# Design review: a nanobody against a polymerase beta nucleotidyltransferase domain

The target is a polymerase beta nucleotidyltransferase domain-containing protein.

Target sequence: MEKDLMSRIKKDFDFLRDKREVKAILLYGSYARNEQNIRSDIDICVVAPKLKTPKEFASLLGEIWRNVDANKYDVRIFEELPLYLKMEVIKNHEIIFSVNPYELSYYFYHYRKIWNDQSVNWFEKK

Starting nanobody, numbered sequentially: QVQLQESGGGLVAAGGSLRLSCAASGNIFSIYVMGWYRQAPGKERELVASIIGEDVTNYADSVKGRFTISRDNAKNTVYLAMASLKPEDTAVYYCAARDGGFGKLRNNGGQGGIYWGQGTQVTVSS

A model of the two together, with the target as the first chain:
């Protein structure tokens, strides 16, 4: 990962650090795998565990969209992702910001458990 | 579940104009990105234009200056105003909407989480 690129991403998303619902900001996709080319979008995933509804997701995305360059960044909310894409993010990411890395790891472990276990009760929130 | 309904296609003489419309319905609150693709016979589907919100637009080089994408959020409708039409603009035009997040629509249309319309034929006669 280019040191200057990571610093630029951190600066561009700094406005989210003060939002209580945001627990982490992750870089994923081709940039996290060092497979990017000059035309690659920068894939950002925002982790906001207490958000539950499409309206809540849209509100947060709207605020991000007004504050970052939508031609440069591809932004998703982790909780809105289908499970397979959640797992892709968990497997391959760089942390831009995390309120509590131990809580984040435990949160990810929860989804790994769901992914690996077909016998437990399934719902969209735990 | 998002349904997209296109209209406005047809036969037009070279140099003429058409306006395509695409109305989105269903669970539309997480749809920030919409756009138009086209597919000519024997060719791959290609991105024509995309819009994020009401004002961040992208265009294929082949249509810049001739086509205008716009969006009316009150009606959940995206438009493609096509002017100075050429025979090479002949194609089936597809409305597209991205499920969740924001970012550019990819040129090849191979990204996941896209809702597609049925397509509308545009034929430009010389």
């Amino acid at each position: 990962m280019e040191k200057d690129l990571m610093s630029r991403i951190k600066k561009d998303f700094d406005f989210l650090r003060d939002k209580r619902e945001v627990k982490a900001i992750l870089l994923y996709g081709s940039y996290a795998r060092n497979e990017q080319n000059i035309r690659s979008d920068i894939d950002i995933c925002v982790v906001a565990p207490k958000l539950k509804t499409p309206k809540e997701f849209a509100s947060l995305l709207g605020e991000i969209w007004r504050n970052v360059d939508a031609n440069k960044y591809d932004v998703r909310i982790f909780e809105e992702l289908p499970l397979y894409l959640k797992m892709e993010v968990i497997k391959n990411h760089e942390i831009i910001f995390s309120v509590n890395p131990y809580e984040l790891s435990y949160y990810f472990y929860h989804y790994r458990k769901i992914w690996n276990d077909q016998s437990v009760n399934w719902f969209e929130k735990k | 579940q998002v349904q997209l309904q296109e209209s406005g296609g047809g036969l037009v003489a070279a140099g003429g104009s058409l306006r395509l419309s695409c109305a989105a319905s269903g669970n539309i609150f997480s749809i920030y990105v919409m756009g138009w693709y086209r597919q000519a016979p024997g060719k791959e589907r290609e991105l024509v234009a995309s819009i994020i919100g009401e004002d961040v637009t992208n265009y294929a080089d082949s249509v810049k200056g001739r086509f205008t994408i716009s969006r009316d959020n009150a009606k959940n409708t995206v438009y493609l105003a096509m002017a100075s039409l050429k025979p090479e603009d002949t194609a089936v035009y597809y409305c597209a909407a991205r499920d969740g997040g924001f970012g550019k629509l990819r040129n090849n249309g191979g990204q996941g989480g896209i809702y597609w319309g049925q397509g509308t034929q545009v034929t430009v006669s010389s």

All structures and effects on binding described here are computed, not measured.

## CDR1 and CDR2 along the target helix

The first variant is Y32F, in CDR1. The binder's Y32 rests on target A58, L61 and G62 and hydrogen-bonds to the backbone of A58 and G62. The mutation is predicted to boost binding, and this variant becomes the parent for what follows. F32 keeps the packing without the hydrogen bonds, and binder F29 gains contact with target P54, suggesting that the ring matters more than its hydroxyl.

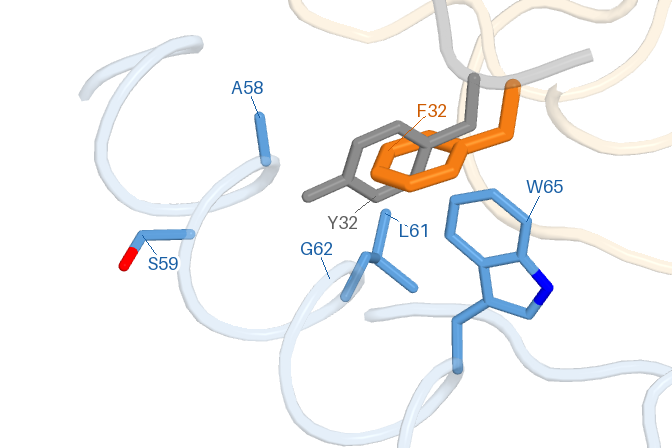
Y32F beside target A58, L61 and G62, with the old side chain gray, the new one orange and target residues blue. Throughout, dashed lines are the polar contacts of just the one model drawn; only those that persist from model to model count as bonds in the text.

F29W/I52F/G100I enlarges a residue in each CDR. In the parent, F29 lies on target P54, I52 lies on target W65 and A70, and G100 grazes target R76 and E80. By the model, this variant is far less likely to bind. It has no reliable pose; crowding is plausible, but no single mutation can be blamed.

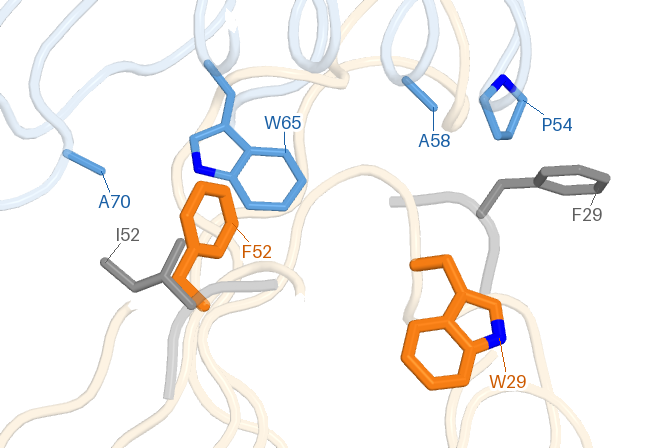
I52F and F29W on the parent's pose, with target P54, A58, W65 and A70.

## CDR3 at the target strand and hydrophobic pocket

F102Y adds a hydroxyl to a CDR3 ring that sits among target L61, I64, W65, V68, A70 and V75, while its backbone pairs with that of V75. The change is predicted to diminish binding sharply. Y102 keeps the backbone bond but loses target L61 and V68, probably because this nonpolar pocket accommodates a hydroxyl poorly.

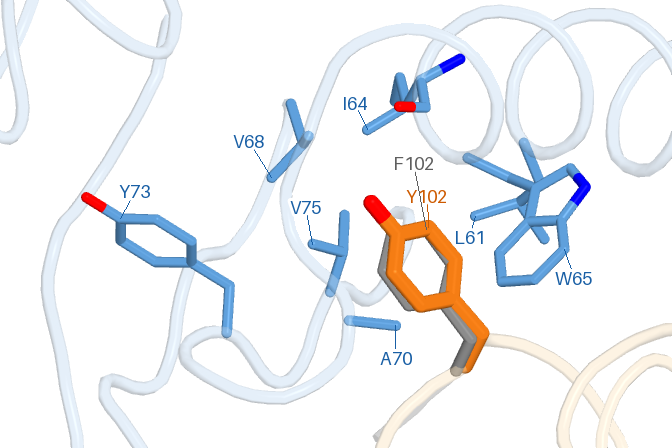
F102Y among target L61, I64, W65, V68, A70 and V75.

R98L replaces a CDR3 arginine that forms a salt bridge with target D74 and lies near the like-charged target R76. Predicted binding is greatly diminished, and the model cannot place the nanobody with confidence. Losing the salt bridge seems to outweigh any relief from repulsion.

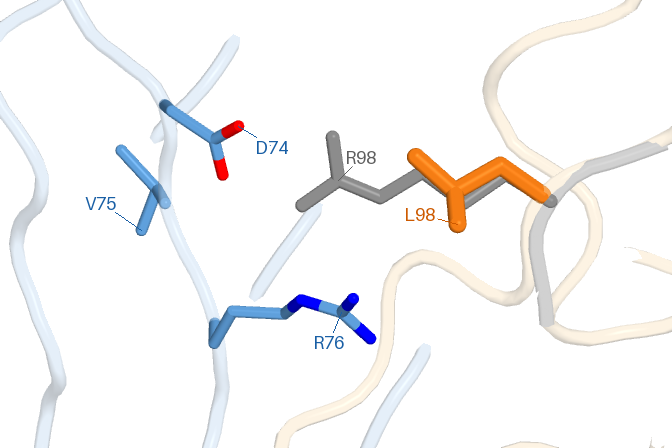
R98L on the parent's pose, near target D74 and R76.

R98H puts a polar ring in place of the same partner of target D74. This variant is also much less likely to bind, by the model, and has no dependable pose. Histidine is shorter and mostly neutral, so it presumably cannot sustain the charge pair.

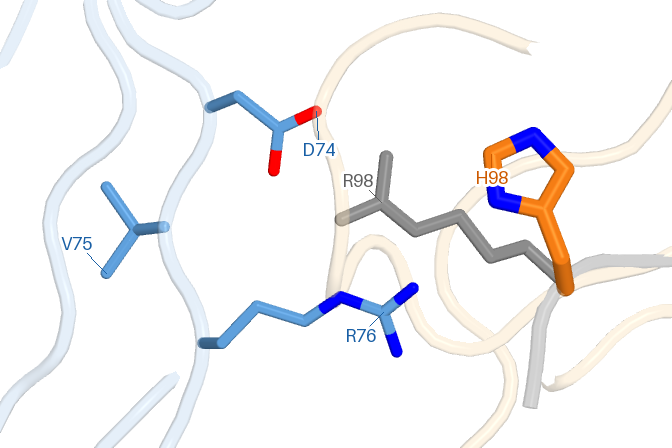
R98H on the parent's pose, near target D74 and R76.

## CDR2 and neighboring loops around target W65

I52L/E54G/R98A alters I52, which rests on target W65 and A70, E54, which brushes target W65, and R98, the partner of target D74. Together they are predicted to diminish binding severely. No clear pose emerges. Losing R98 could be enough, given the earlier substitutions there, so the CDR2 mutations cannot be judged.

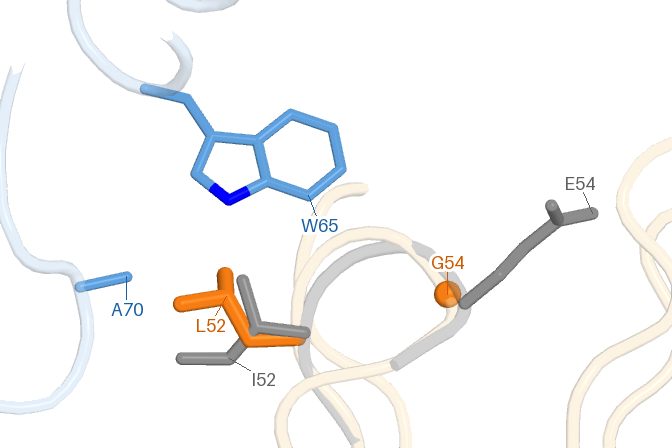
I52L and E54G on the parent's pose, with target W65 and A70.

In E54Y/F102Q/G113Y, the pocket-filling F102 changes along with E54 and CDR3's G113, which only skim target W65 and Y84, respectively. The model finds binding far less likely and offers no trustworthy placement. A polar glutamine in the hydrophobic pocket is a reasonable suspect, though either tyrosine may contribute.

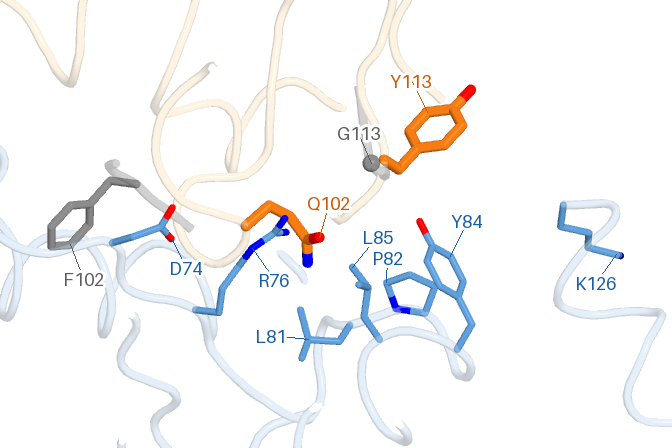
F102Q and G113Y on the parent's pose, with target D74, R76, L81 and Y84.

F32K/I52F/R98A changes the ring on target A58, L61 and G62, the isoleucine on target W65 and A70, and the arginine paired with target D74. It is predicted to diminish binding heavily, leaving the pose uncertain. Charge on a nonpolar patch, extra bulk and the missing salt bridge could each play a part.

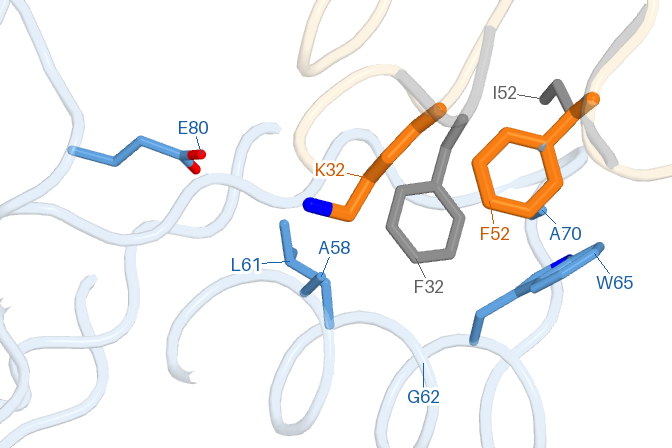
I52F and F32K on the parent's pose, with target L61, G62, W65 and A70.

Next comes V56F/D99E/G101D. V56 in CDR2 grazes target N71; in CDR3, D99 makes a backbone hydrogen bond to target R76, and G101 lightly meets target L61, V75, R76 and E80. The variant is far less likely to bind, by the model. Its pose is unresolved, so repulsion between the new D101 and target E80 is only one possibility.

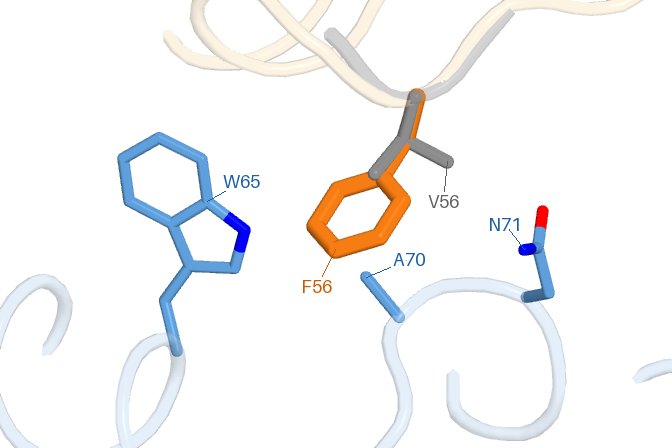
V56F on the parent's pose, near target W65, A70 and N71.

I52S makes the residue lying on target W65 and A70 small and polar. This alone is predicted to diminish binding greatly, and no convincing pose remains. The target tryptophan probably needs a hydrophobic partner.

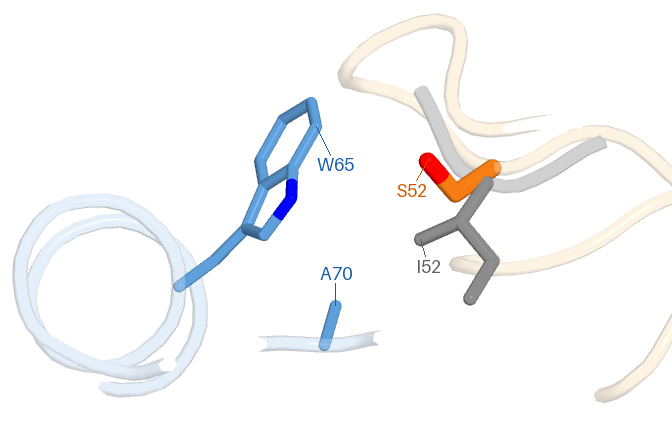
I52S on the parent's pose, beside target W65 and A70.

## CDR1 and CDR3 around target R76 and E80

S30E replaces a CDR1 serine that hydrogen-bonds to target E80. By the model, binding becomes much less likely. The new contacts are uncertain, but a carboxylate so close to target E80 would be expected to repel it.

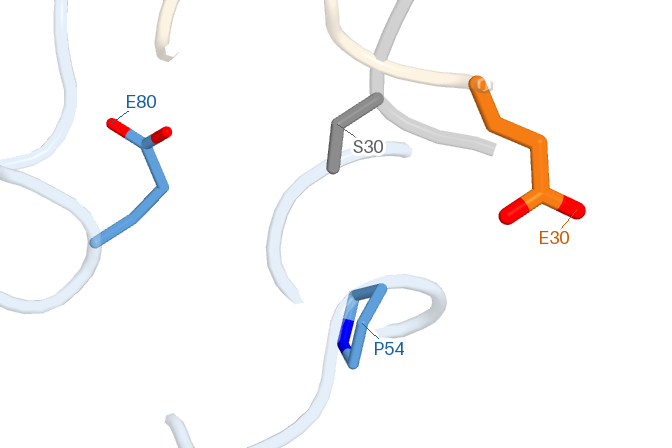
S30E with target P54 and E80.

G101F adds a large ring where glycine makes only glancing contact with target L61, V75, R76 and E80. Computed binding diminishes steeply, with no settled pose. The loop may lack room for the ring, or may depend on glycine's backbone freedom.

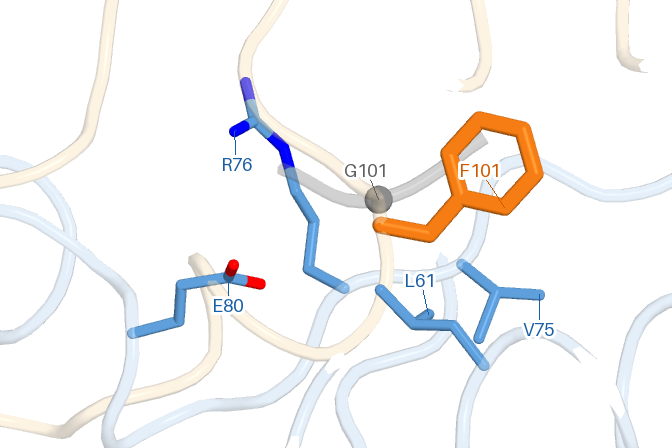
G101F on the parent's pose, among target L61, V75, R76 and E80.

D99Q lengthens and neutralizes the residue that has a backbone hydrogen bond to target R76. The model rates it far less likely to bind and gives no reliable pose. A backbone contact does not explain this; the aspartate may help shape CDR3.

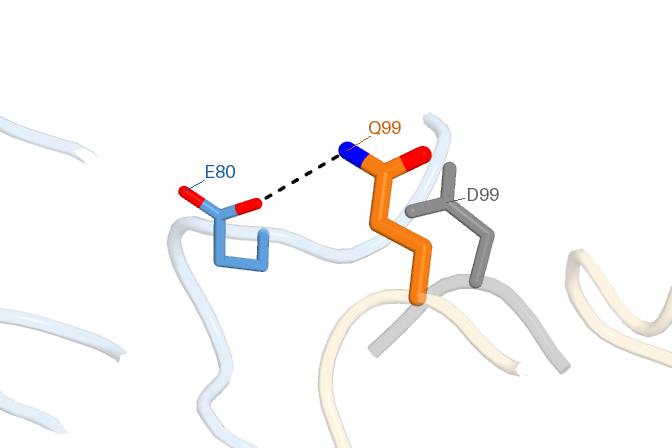
D99Q with target E80.

G101D/K104L/Q111M lies wholly in CDR3, where G101 sits near target E80, K104 leans on target N71, and Q111 brushes target R76. The combination is predicted to diminish binding strongly. No firm pose results, which fits the apparent sensitivity of G101 without clearing the other mutations.

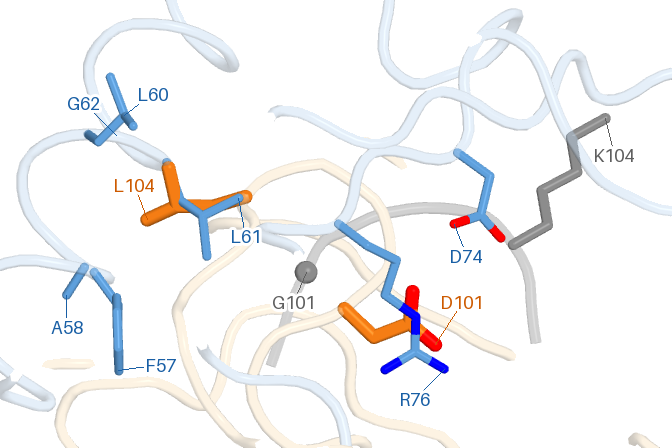
K104L and G101D on the parent's pose, with target L61, D74 and R76.

S30W/G100K/G112W enlarges three small residues. S30 hydrogen-bonds to target E80, G100 grazes target R76 and E80, and G112 in CDR3 skims target R76 and Y84. This variant is predicted to boost binding and becomes the parent, retaining Y32F. W112 lies against target R76, L81, P82 and L85, K100 rests on target E80, and both make backbone hydrogen bonds to target R76. Binder N58 gains a hydrogen bond to target N71, while W30 gives up the serine's bond and only brushes target A58. Covering a hydrophobic patch and placing a positive charge near an acid are plausible benefits, but no mutation is tested alone.

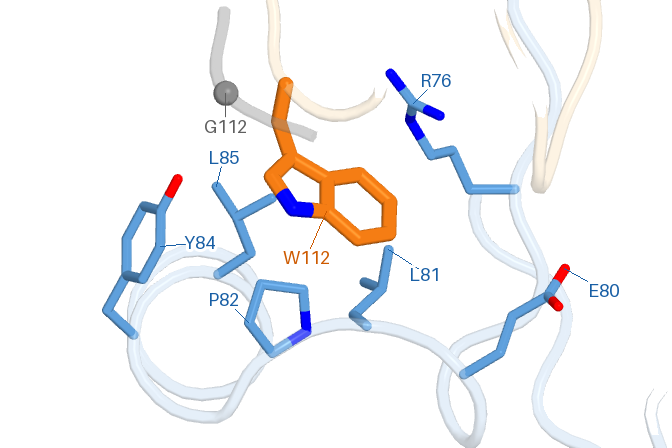
G112W with target R76, L81, P82 and L85.

## The CDR3 tip and its flanking contacts

F32G/G53Y/F102S changes F32, now resting on target L61 and G62, G53 in CDR2, which grazes target W65, and F102 in the pocket. Against the new parent, it is far less likely to bind, by the model. It has no credible pose, probably because two packing rings are gone, although the added tyrosine may also interfere.

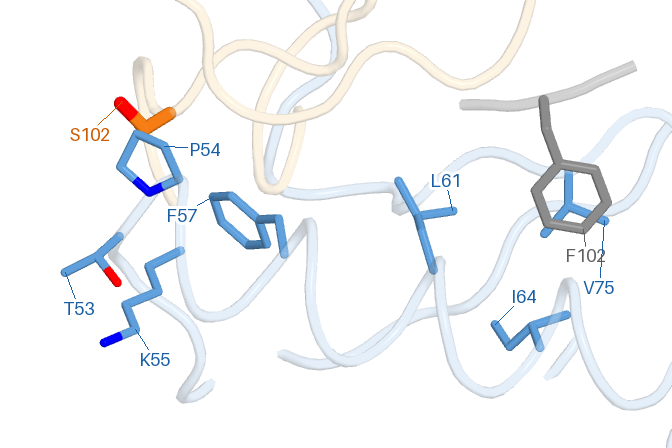
F102S on the parent's pose, with target L61, I64 and V75.

G101Q gives a flexible, neutral side chain to the position bordering target L61, V75, R76 and E80. It is predicted to diminish binding drastically, and the model settles on no pose. Since phenylalanine fares similarly, limited space or backbone geometry is a likelier cause than polarity.

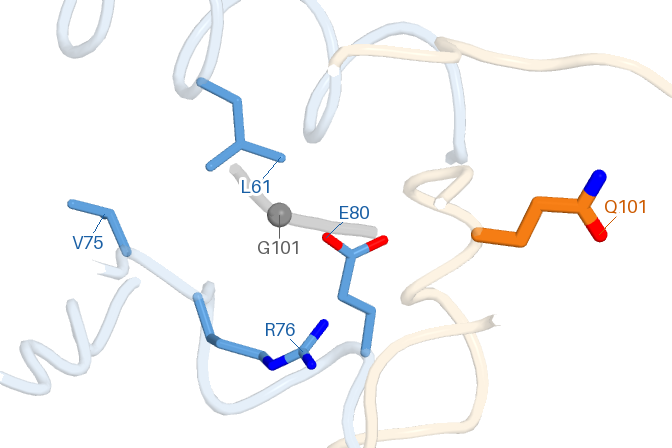
G101Q on the parent's pose, among target L61, V75, R76 and E80.

G101A/F102L/W112R alters that same glycine, the pocket ring, and the tryptophan on target R76, L81, P82 and L85. By the model, the variant is less likely to bind. The pose shifts: A101 meets target E80, L102 trades its pocket contacts for a backbone hydrogen bond to target R76, and R112 finds no stable partner. Binder W30, V56 and K100 pick up target K55, R66 and F57, respectively, while binder F32 leaves target L61 and G62 and binder I52 loses target A70. The two aromatic residues may have held the parent's orientation, though the mutations' effects cannot be separated.

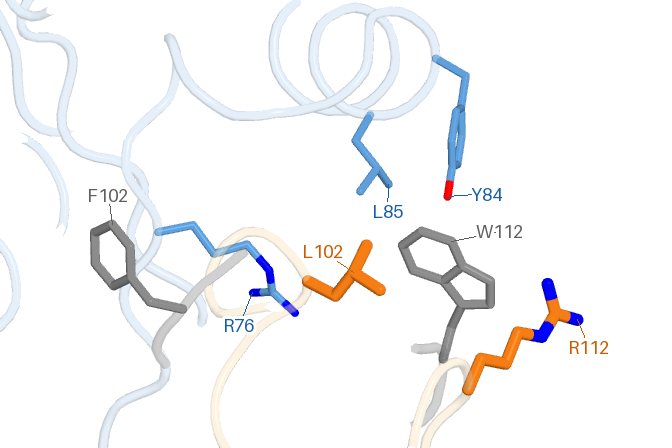
F102L and W112R with target R76, Y84 and L85, the parent laid onto the new pose.

## The whole interface

The best design carries S30W/Y32F/G100K/G112W. By the model, it is far more likely to bind than the starting nanobody, and its interface is predicted with moderate confidence.

Final sequence: QVQLQESGGGLVAAGGSLRLSCAASGNIFWIFVMGWYRQAPGKERELVASIIGEDVTNYADSVKGRFTISRDNAKNTVYLAMASLKPEDTAVYYCAARDKGFGKLRNNGGQWGIYWGQGTQVTVSS

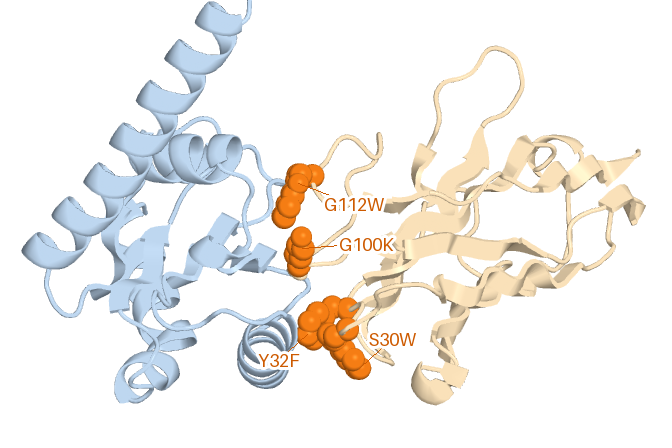
The final complex, with the target pale blue, the binder pale orange and side chains that differ from the start as orange spheres.

The predictions favor a binder that lays nonpolar side chains along the target helix and runs CDR3 against the neighboring strand. Binder F102 fills the pocket and pairs with the backbone of target V75, and even an added hydroxyl is disfavored there. Phenylalanine is preferred to tyrosine at binder position 32, over target L61 and G62, and a hydrophobic isoleucine suits position 52, against target W65 and A70. Within CDR3, the model favors keeping R98 for its salt bridge to target D74, along with D99 and G101, which matter more than their sparse contacts suggest.

Tryptophan at binder position 112, on target L81, P82 and L85, and lysine at 100, beside target E80, are favored as a set with W30, their separate contributions unknown. The predictions argue against polar residues at binder positions 52 and 102, an acid at 30, loss of the charge at 98, and bulk at 101.